The target was a protein-glutamine gamma-glutamyltransferase from Bacillota.

Target sequence: MSFESSLRANILEAARDMNTGGTRFANFRNSRCNDKYWHLTNQGGFLLKKGVTPAAGIKDIFVHGPKYAFECAVAVVILMYKAVLDTIGEESFNTLFPDLELYSWNNDRDLGLTNRVIDSGYALPGDILYFKNPDVNRDKLEWQGENVIKMGNDLYYGHGLGIKNAAGMIKALNRQRHADADESAYLEDQITYPNYAYLAQYAPAEMRNHQELSLRAGSRREPLLYAQINDLLYFI

Starting nanobody, numbered sequentially rather than by an antibody scheme: EVQLVESGGGQVETGGSLRLSCQASGSPLSLYDVAWFRQRPGKEREFVATIGNRGGKTTYGSSVKGRFTISRDNAKSTVYLQMNSLKPEDTAVYYCYADQRIFRSWGQGTQVTVSS

Predicted starting complex, target first:
Amino acid sequence: MSFESSLRANILEAARDMNTGGTRFANFRNSRCNDKYWHLTNQGGFLLKKGVTPAAGIKDIFVHGPKYAFECAVAVVILMYKAVLDTIGEESFNTLFPDLELYSWNNDRDLGLTNRVIDSGYALPGDILYFKNPDVNRDKLEWQGENVIKMGNDLYYGHGLGIKNAAGMIKALNRQRHADADESAYLEDQITYPNYAYLAQYAPAEMRNHQELSLRAGSRREPLLYAQINDLLYFI
Amino acid sequence: EVQLVESGGGQVETGGSLRLSCQASGSPLSLYDVAWFRQRPGKEREFVATIGNRGGKTTYGSSVKGRFTISRDNAKSTVYLQMNSLKPEDTAVYYCYADQRIFRSWGQGTQVTVSS
Repeated sequence: MSFESSLRANILEAARDMNTGGTRFANFRNSRCNDKYWHLTNQGGFLLKKGVTPAAGIKDIFVHGPKYAFECAVAVVILMYKAVLDTIGEESFNTLFPDLELYSWNNDRDLGLTNRVIDSGYALPGDILYFKNPDVNRDKLEWQGENVIKMGNDLYYGHGLGIKNAAGMIKALNRQRHADADESAYLEDQITYPNYAYLAQYAPAEMRNHQELSLRAGSRREPLLYAQINDLLYFI
Repeated sequence: EVQLVESGGGQVETGGSLRLSCQASGSPLSLYDVAWFRQRPGKEREFVATIGNRGGKTTYGSSVKGRFTISRDNAKSTVYLQMNSLKPEDTAVYYCYADQRIFRSWGQGTQVTVSS
């Protein structure tokens, strides 16, 4: 399995784990974290405490989920860090991300996020997409949109909304519009994903050797292989 | 990623007006919903106003509606907050905030002081 396929599989697994792990939705004003591992910043983000390893901090969110509440953009950041941790291992993860603040993607440049303005139909499982809610009720601005992980063919995970198809996401967001709303929520034609080539440099030796052997055998890029069980996709 | 620099803060008497500017660089402002927040002394940051990435859709906090107007000029990479009929309770550090899904950026803030 290529590095990209492995990381995508771990993104899906992290999303499934967060969905059932007891973490709660909150806007930045009402964010919560486990203060054994994280400082809650004035902006509502989580800054890793001195003396706590990055891996320990990220793992705690999945072990003690009920101690955490955050909004959907932070959820995606957390999922990506967890997937990278599970793919490259603790030692490499702690080396790559020695100081963490869980707030926004542009504060976490080491994940190397890439955004493409392109038909959302090109998205692959593990990609980040966004449902936009233009007529959101102003008292509920945390619902101005929903960052999601593509989980399957028509299946998305959004923190606070769970796993739903596109119609279900749109229906849920439309309930959060003001009384005079005339524009529906919709899935944007933008696809976002981490920099797989950059992160692959930190992969375990056996994973790098597998990728190199594929190239030396004169084969093309290894295709993404996955299976579908119910409405969820699993990379093989 | 987008970088934001606020300007236009200062001291003004009750009933006066100020216009805050938020200059963006590093990324096209047209990709971002933009908001103003403020932090009054001893208080948490609170929502002031927001404007959609293409303009046209604006939302205001109840304490400023009718007095404050948010606008944007994507060609100049700038968002404005026109503040009229200022009151002492509007004294705060005002922050510009840009949001494109998981990409978000805060400015460093500009102080507004409304004297009686």

Every structure and binding outcome here was computed, not measured.

## Candidate 1: positions 50 and 97

Tryptophan in place of both Thr50 (CDR2) and Tyr97 (CDR3) left the binder's predicted hold on the target about as it was. Neither this candidate nor the starting design settled into a reliable pose, so there were no contacts to compare. The starting design remained the template.

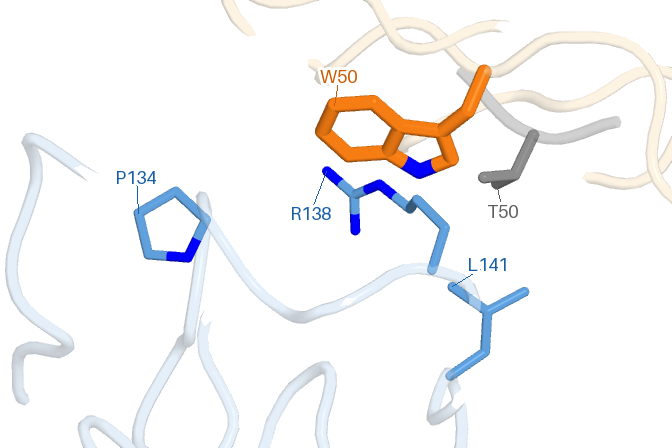
Tryptophan in place of Thr50 near target Pro134, Arg138 and Leu141, with the old side chain gray, the new one orange and target residues blue. The close-ups each come from a single predicted structure, whose polar contacts are dashed; the text goes by what most predictions agree on, which may be fewer bonds.

## Candidate 2: positions 100 and 101

Tyrosine in place of Gln100 and glycine in place of Arg101, both in CDR3, made the binder superior to the template in predicted binding. A defined pose emerged, with Tyr100 hydrogen-bonded to target Asn115 and lying against Asn115 and Gln190. Gly101 only grazed target Tyr130 and Asn147. The ring may have supplied a packing surface while glycine let the loop settle, though their contributions could not be separated. This became the template.

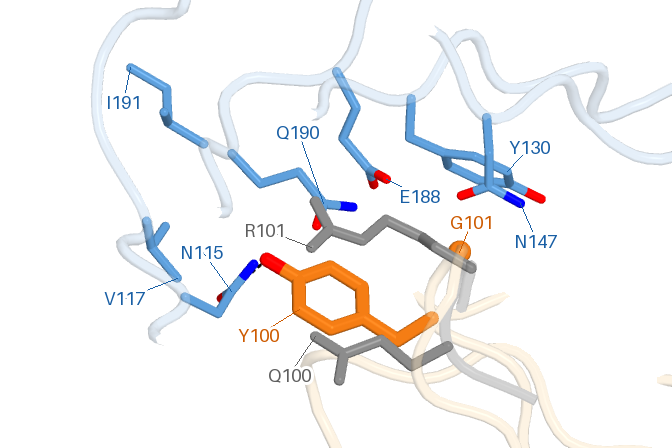
Tyrosine in place of Gln100 and glycine in place of Arg101, with target Asn115, Tyr130, Asn147 and Gln190.

## Candidate 3: positions 59 and 103

Asparagine in place of Thr59 (CDR2) and tyrosine in place of Phe103 (CDR3) gave severely impaired binding in the model. Thr59 had rested against target Arg138, and Phe103 against target Leu113, Asn115 and Thr192. The candidate had no dependable pose. An added hydroxyl could have been awkward beside the leucine, but either substitution might have been responsible.

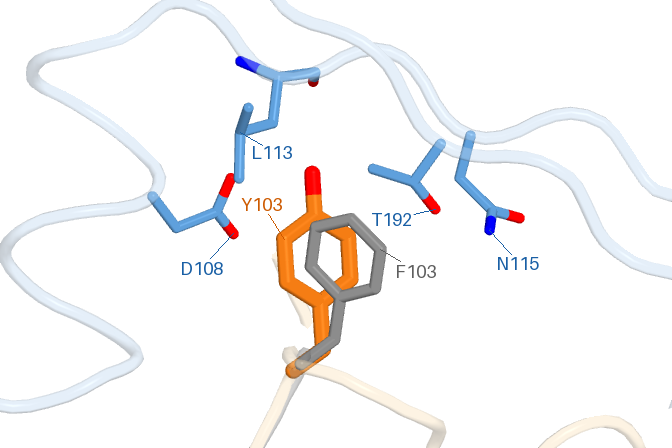
Tyrosine in place of Phe103, laid onto the template's pose, with target Leu113, Asn115 and Thr192.

## Candidate 4: positions 52 and 99

The computed verdict on leucine in place of Gly52 (CDR2) and valine in place of Asp99 (CDR3) was greatly improved binding. Gly52 had lacked any consistent contact, whereas leucine reached target Pro134. Valine gave up the aspartate's hydrogen bond to target Gln144 and merely brushed Tyr130 and Gln144, while the binder's Ile102 gained contact with target Ala73. The new nonpolar packing plausibly outweighed the lost bond. Both substitutions entered the template.

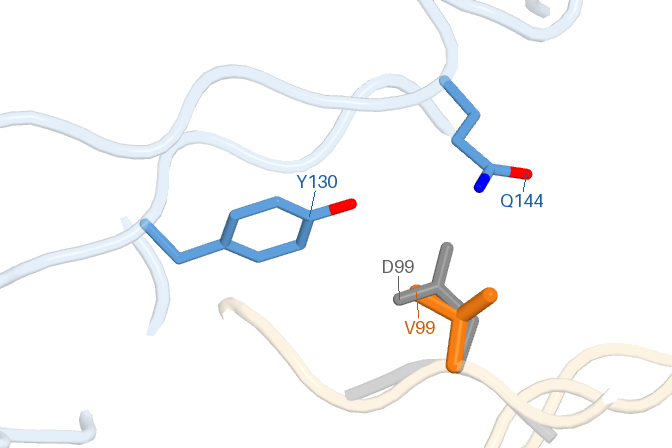
Valine in place of Asp99, with target Tyr130 and Gln144.

## Candidate 5: position 52

With arginine in place of Leu52, the predicted grip was far looser than before. Arginine still lay against target Pro134 and added salt bridges to Asp135 and Glu183. However, the binder's Lys57 lost its own bridge to Glu183, and its Phe103 came away from target Leu113. The arginine seemed to compete with an existing charge partner and disturb packing elsewhere. Leucine stayed.

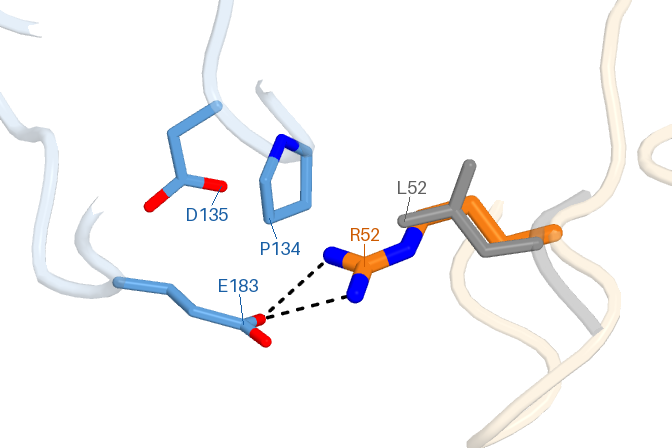
Arginine in place of Leu52, with target Pro134, Asp135 and Glu183.

## Candidate 6: positions 101 and 104

Serine in place of both Gly101 and Arg104, in CDR3, left the modelled hold much looser than the template's. Ser101 hydrogen-bonded to target Gln190, and the binder's new Ser104 to the target's Ser104. Gone were Arg104's salt bridge to target Glu71, its hydrogen bond to the backbone of target Tyr103, and the contact between binder Ile102 and target Ala73. The new bonds apparently could not make up for a less well seated loop.

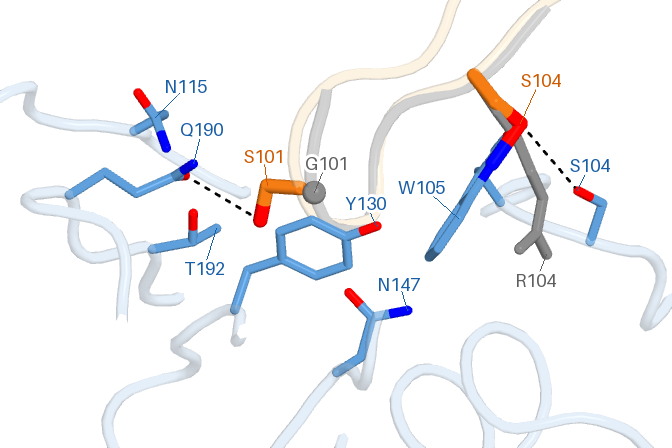
Serine in place of Gly101 and Arg104, with target Ser104, Tyr130, Asn147 and Gln190.

## Candidate 7: positions 101 and 104

Glutamine in place of Gly101 and lysine in place of Arg104 made the binder far inferior to the template in predicted binding. The contacts did not explain this. Gln101 lay against target Tyr130 and hydrogen-bonded to Glu188 and Thr192, and the binder's Tyr100 gained a bond to target Gln190. Lys104 kept the bridge to target Glu71 and contacted target Tyr103 and Ser104, though without the bond to the Tyr103 backbone. As in the previous candidate, the loop may have needed glycine's small size or backbone freedom.

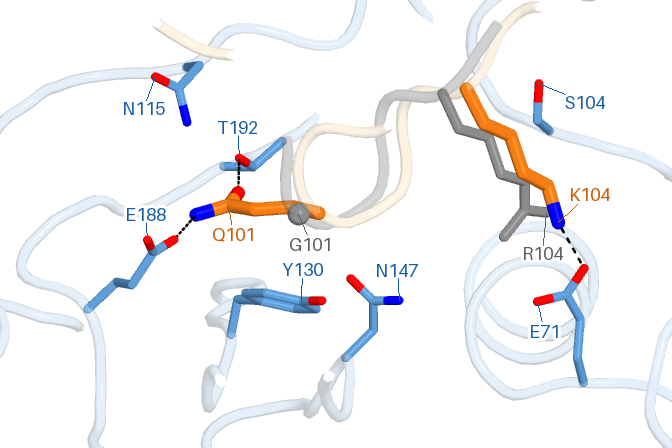
Glutamine in place of Gly101 and lysine in place of Arg104, with target Glu71, Tyr130, Glu188 and Thr192.

## Candidate 8: positions 54 and 100

For glutamine in place of Arg54 (CDR2) and isoleucine in place of Tyr100, the model returned sharply impaired binding. Arg54 had formed a salt bridge with target Glu183 and both bonded to and lain against Tyr186. Tyr100 had engaged target Asn115 and Gln190, with a hydrogen bond that isoleucine's side chain could not reproduce. With both loops altered, no reliable pose remained.

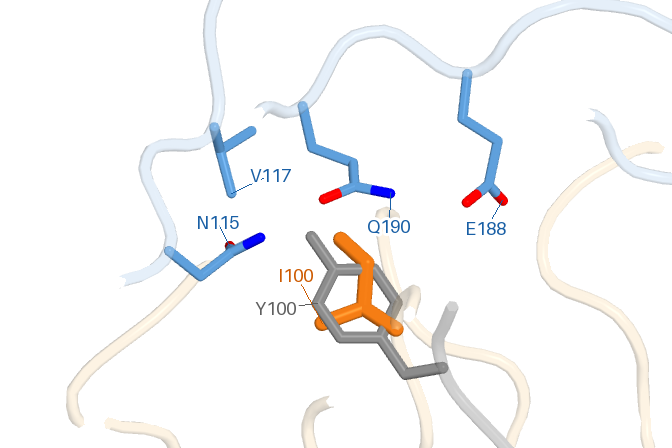
Isoleucine in place of Tyr100, with target Asn115, Val117, Glu188 and Gln190.

## Candidate 9: positions 33 and 54

The predicted verdict on glutamate in place of Asp33 (CDR1) and methionine in place of Arg54 was much reduced binding. The pose again became uncertain. Asp33 had paired with target Lys132, and glutamate kept the charge but perhaps carried it too far out. Methionine could not reproduce Arg54's salt bridge to target Glu183, which left the cause ambiguous.

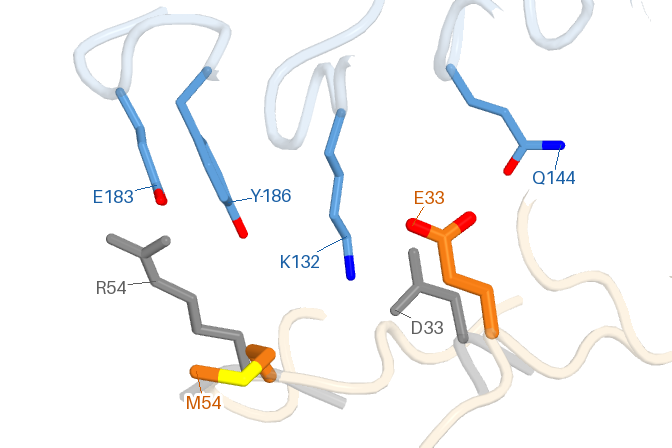
Glutamate in place of Asp33 and methionine in place of Arg54, with target Lys132, Glu183 and Tyr186.

## Candidate 10: positions 54 and 104

With threonine in place of Arg54 and histidine in place of Arg104, the computed grip was about as tight as before. Both arginine salt bridges disappeared, and Thr54 only skimmed target Lys132 and Tyr186. His104 kept the bond to the backbone of target Tyr103, nestled against target Phe28, Tyr103 and Ser104, and bonded through its own backbone to target Asn106. That packing may have offset the losses. Neither arginine appeared indispensable, but the template retained both.

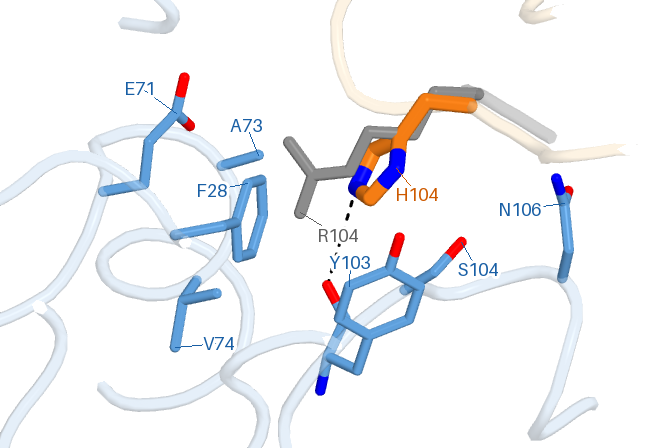
Histidine in place of Arg104, with target Phe28, Glu71, Tyr103, Ser104 and Asn106.

## Candidate 11: position 97

Asparagine in place of Tyr97 left the predicted hold tighter than the template's. Tyrosine had only grazed target Gln144, and asparagine made no lasting contact, so the contacts offered no explanation. Removing a bulky ring at the base of CDR3 may have helped the loop settle. This became the template.

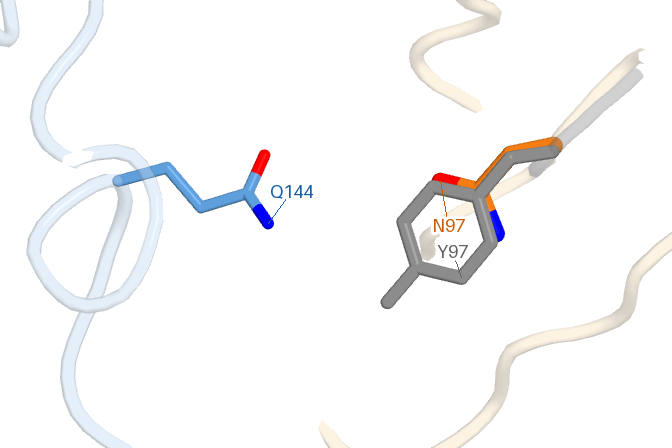
Asparagine in place of Tyr97, with target Gln144.

## Candidate 12: positions 100 and 105

In modelled binding, proline in place of Tyr100 and asparagine in place of Ser105 (CDR3) made the binder far inferior to the template. No convincing pose was found. Ser105 had scarcely met target Asn106, whereas Tyr100 had engaged target Asn115 and Gln190. Proline, which removed the aromatic ring and constrained the backbone, was the likelier cause, though it was not tested alone.

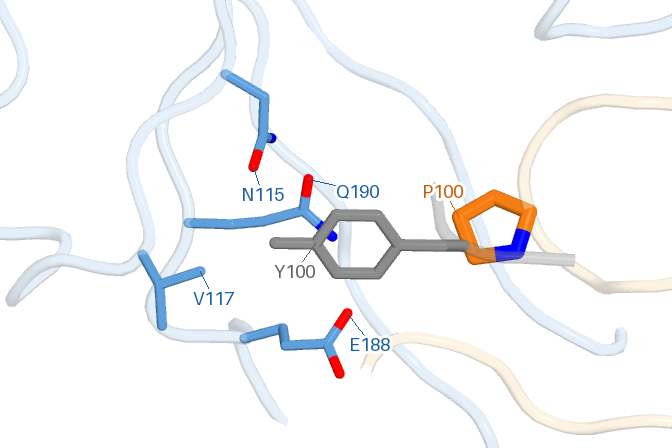
Proline in place of Tyr100, laid onto the template's pose, with target Asn115 and Gln190.

## Candidate 13: positions 52 and 103

Isoleucine in place of Leu52 and tyrosine in place of Phe103 gave heavily impaired binding in the model. Isoleucine, which branches closer to the backbone, only brushed target Pro134 and Lys132. The binder's Tyr103 kept contact with target Asn115 but exchanged Leu113 and Thr192 for Trp105. Both sites seemed sensitive to small changes in shape.

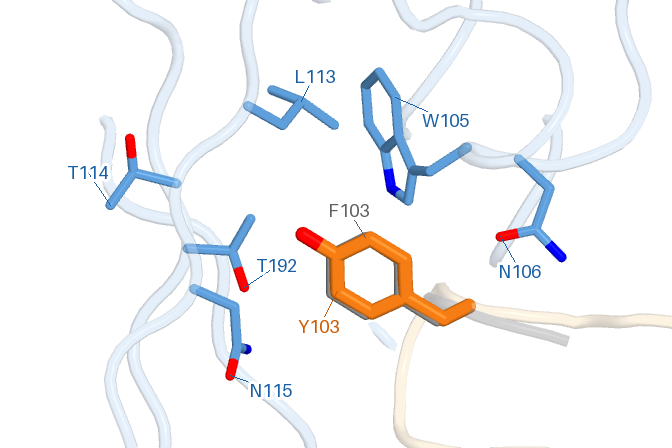
Tyrosine in place of Phe103, with target Trp105, Leu113, Asn115 and Thr192.

## Candidate 14: positions 52 and 100

The computed verdict on valine in place of Leu52 and arginine in place of Tyr100 was greatly reduced binding. The shorter valine hardly reached target Pro134. Arg100 preserved the hydrogen bond and packing with target Asn115 but lost Gln190. The binder's Arg104 and Trp106 gained contacts with target Tyr103, apparently too little to repay the weaker packing.

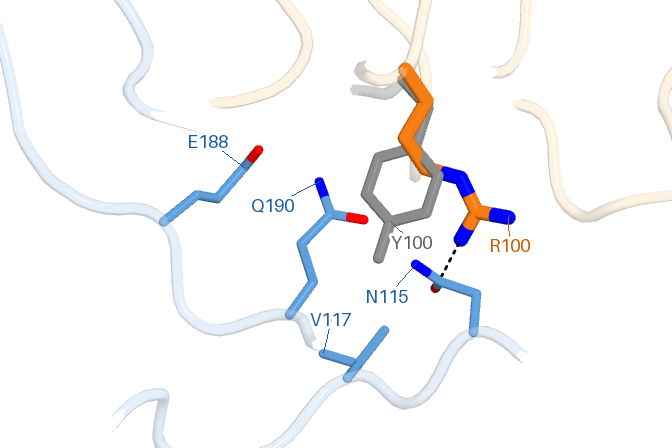
Arginine in place of Tyr100, with target Asn115, Glu188 and Gln190.

## Candidate 15: positions 100 and 102

With lysine in place of Tyr100 and valine in place of Ile102 (CDR3), the predicted grip was looser than before. Lysine lost the bond to target Asn115 and only skimmed that residue and Gln190. Valine retained target Val76, Trp105 and Asn147, including a backbone hydrogen bond to Asn147, but fell short of Ala73. The binder's Tyr60 also lost its backbone bond to target Arg138, while its Arg104 and Trp106 again picked up target Tyr103. Both new side chains probably filled their sites less well.

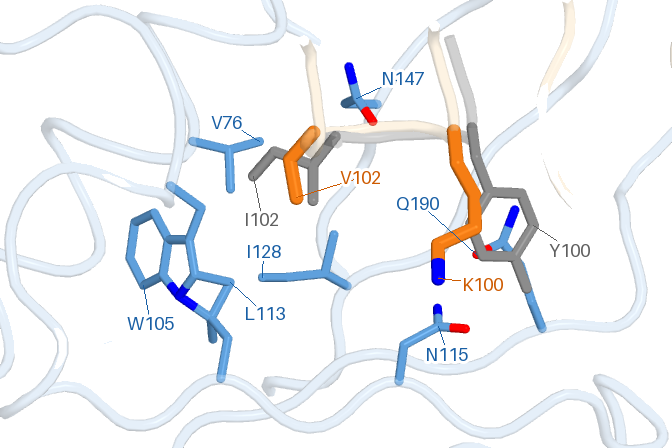
Lysine in place of Tyr100 and valine in place of Ile102, with target Val76, Trp105, Asn115, Asn147 and Gln190.

## Candidate 16: positions 31 and 33

Asparagine in place of Leu31 and threonine in place of Asp33, both in CDR1, left the modelled hold far looser than the template's. No reliable pose survived. Leu31 had only grazed target Val117, so losing Asp33's salt bridge to target Lys132 was the more plausible cause, although the substitutions were not separated.

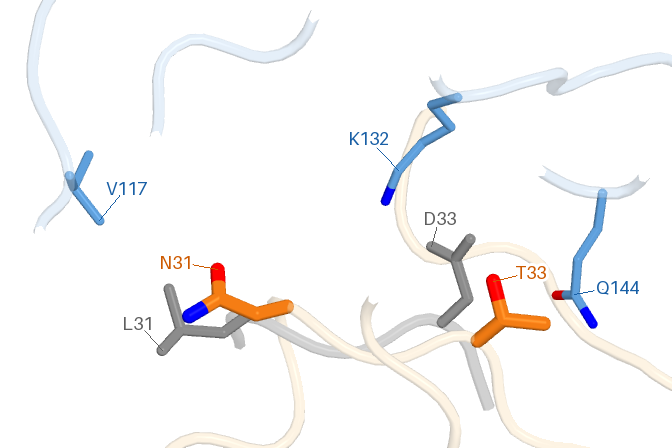
Asparagine in place of Leu31 and threonine in place of Asp33, with target Val117, Lys132 and Gln144.

## What the predictions favored

The best design was candidate 11, carrying Leu52, Asn97, Val99, Tyr100 and Gly101. It had a well-defined modelled interface and far better predicted binding than the starting nanobody.

Its sequence: EVQLVESGGGQVETGGSLRLSCQASGSPLSLYDVAWFRQRPGKEREFVATILNRGGKTTYGSSVKGRFTISRDNAKSTVYLQMNSLKPEDTAVYYCNAVYGIFRSWGQGTQVTVSS

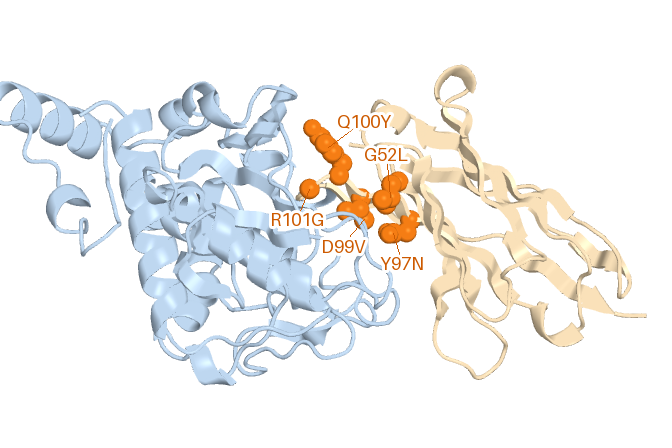
The whole final complex, with the target pale blue, the binder pale orange and side chains that differ from the start as orange spheres.

The predictions favored a closely fitted CDR3. That meant tyrosine at 100 against target Asn115 and Gln190, glycine at 101, isoleucine at 102 among target Ala73, Val76, Trp105 and Asn147, and phenylalanine at 103 against target Leu113, Asn115 and Thr192. Asparagine was preferred to tyrosine at 97, and leucine at 52 suited target Pro134.

Charge pairs surrounded this packing: binder Asp33 with target Lys132, Glu44 with target Arg29, Lys57 with target Asp135, Asp182 and Glu183, and Arg104 with target Glu71. The binder's Asn53 and Arg54 bonded to target Lys132 and Tyr186 respectively, and its framework Phe37, Phe47 and Tyr60 engaged the target's Arg138–Leu141 stretch. Positions 54 and 104 tolerated threonine and histidine together.

The predictions argued most directly against arginine at 52. From paired substitutions, they also disfavored beta-branched residues there, replacing Asp33 or Tyr100, adding a side chain at 101, shortening Ile102, and adding a hydroxyl to Phe103. Extra hydrogen bonds or salt bridges did not rescue candidates that disturbed the existing fit.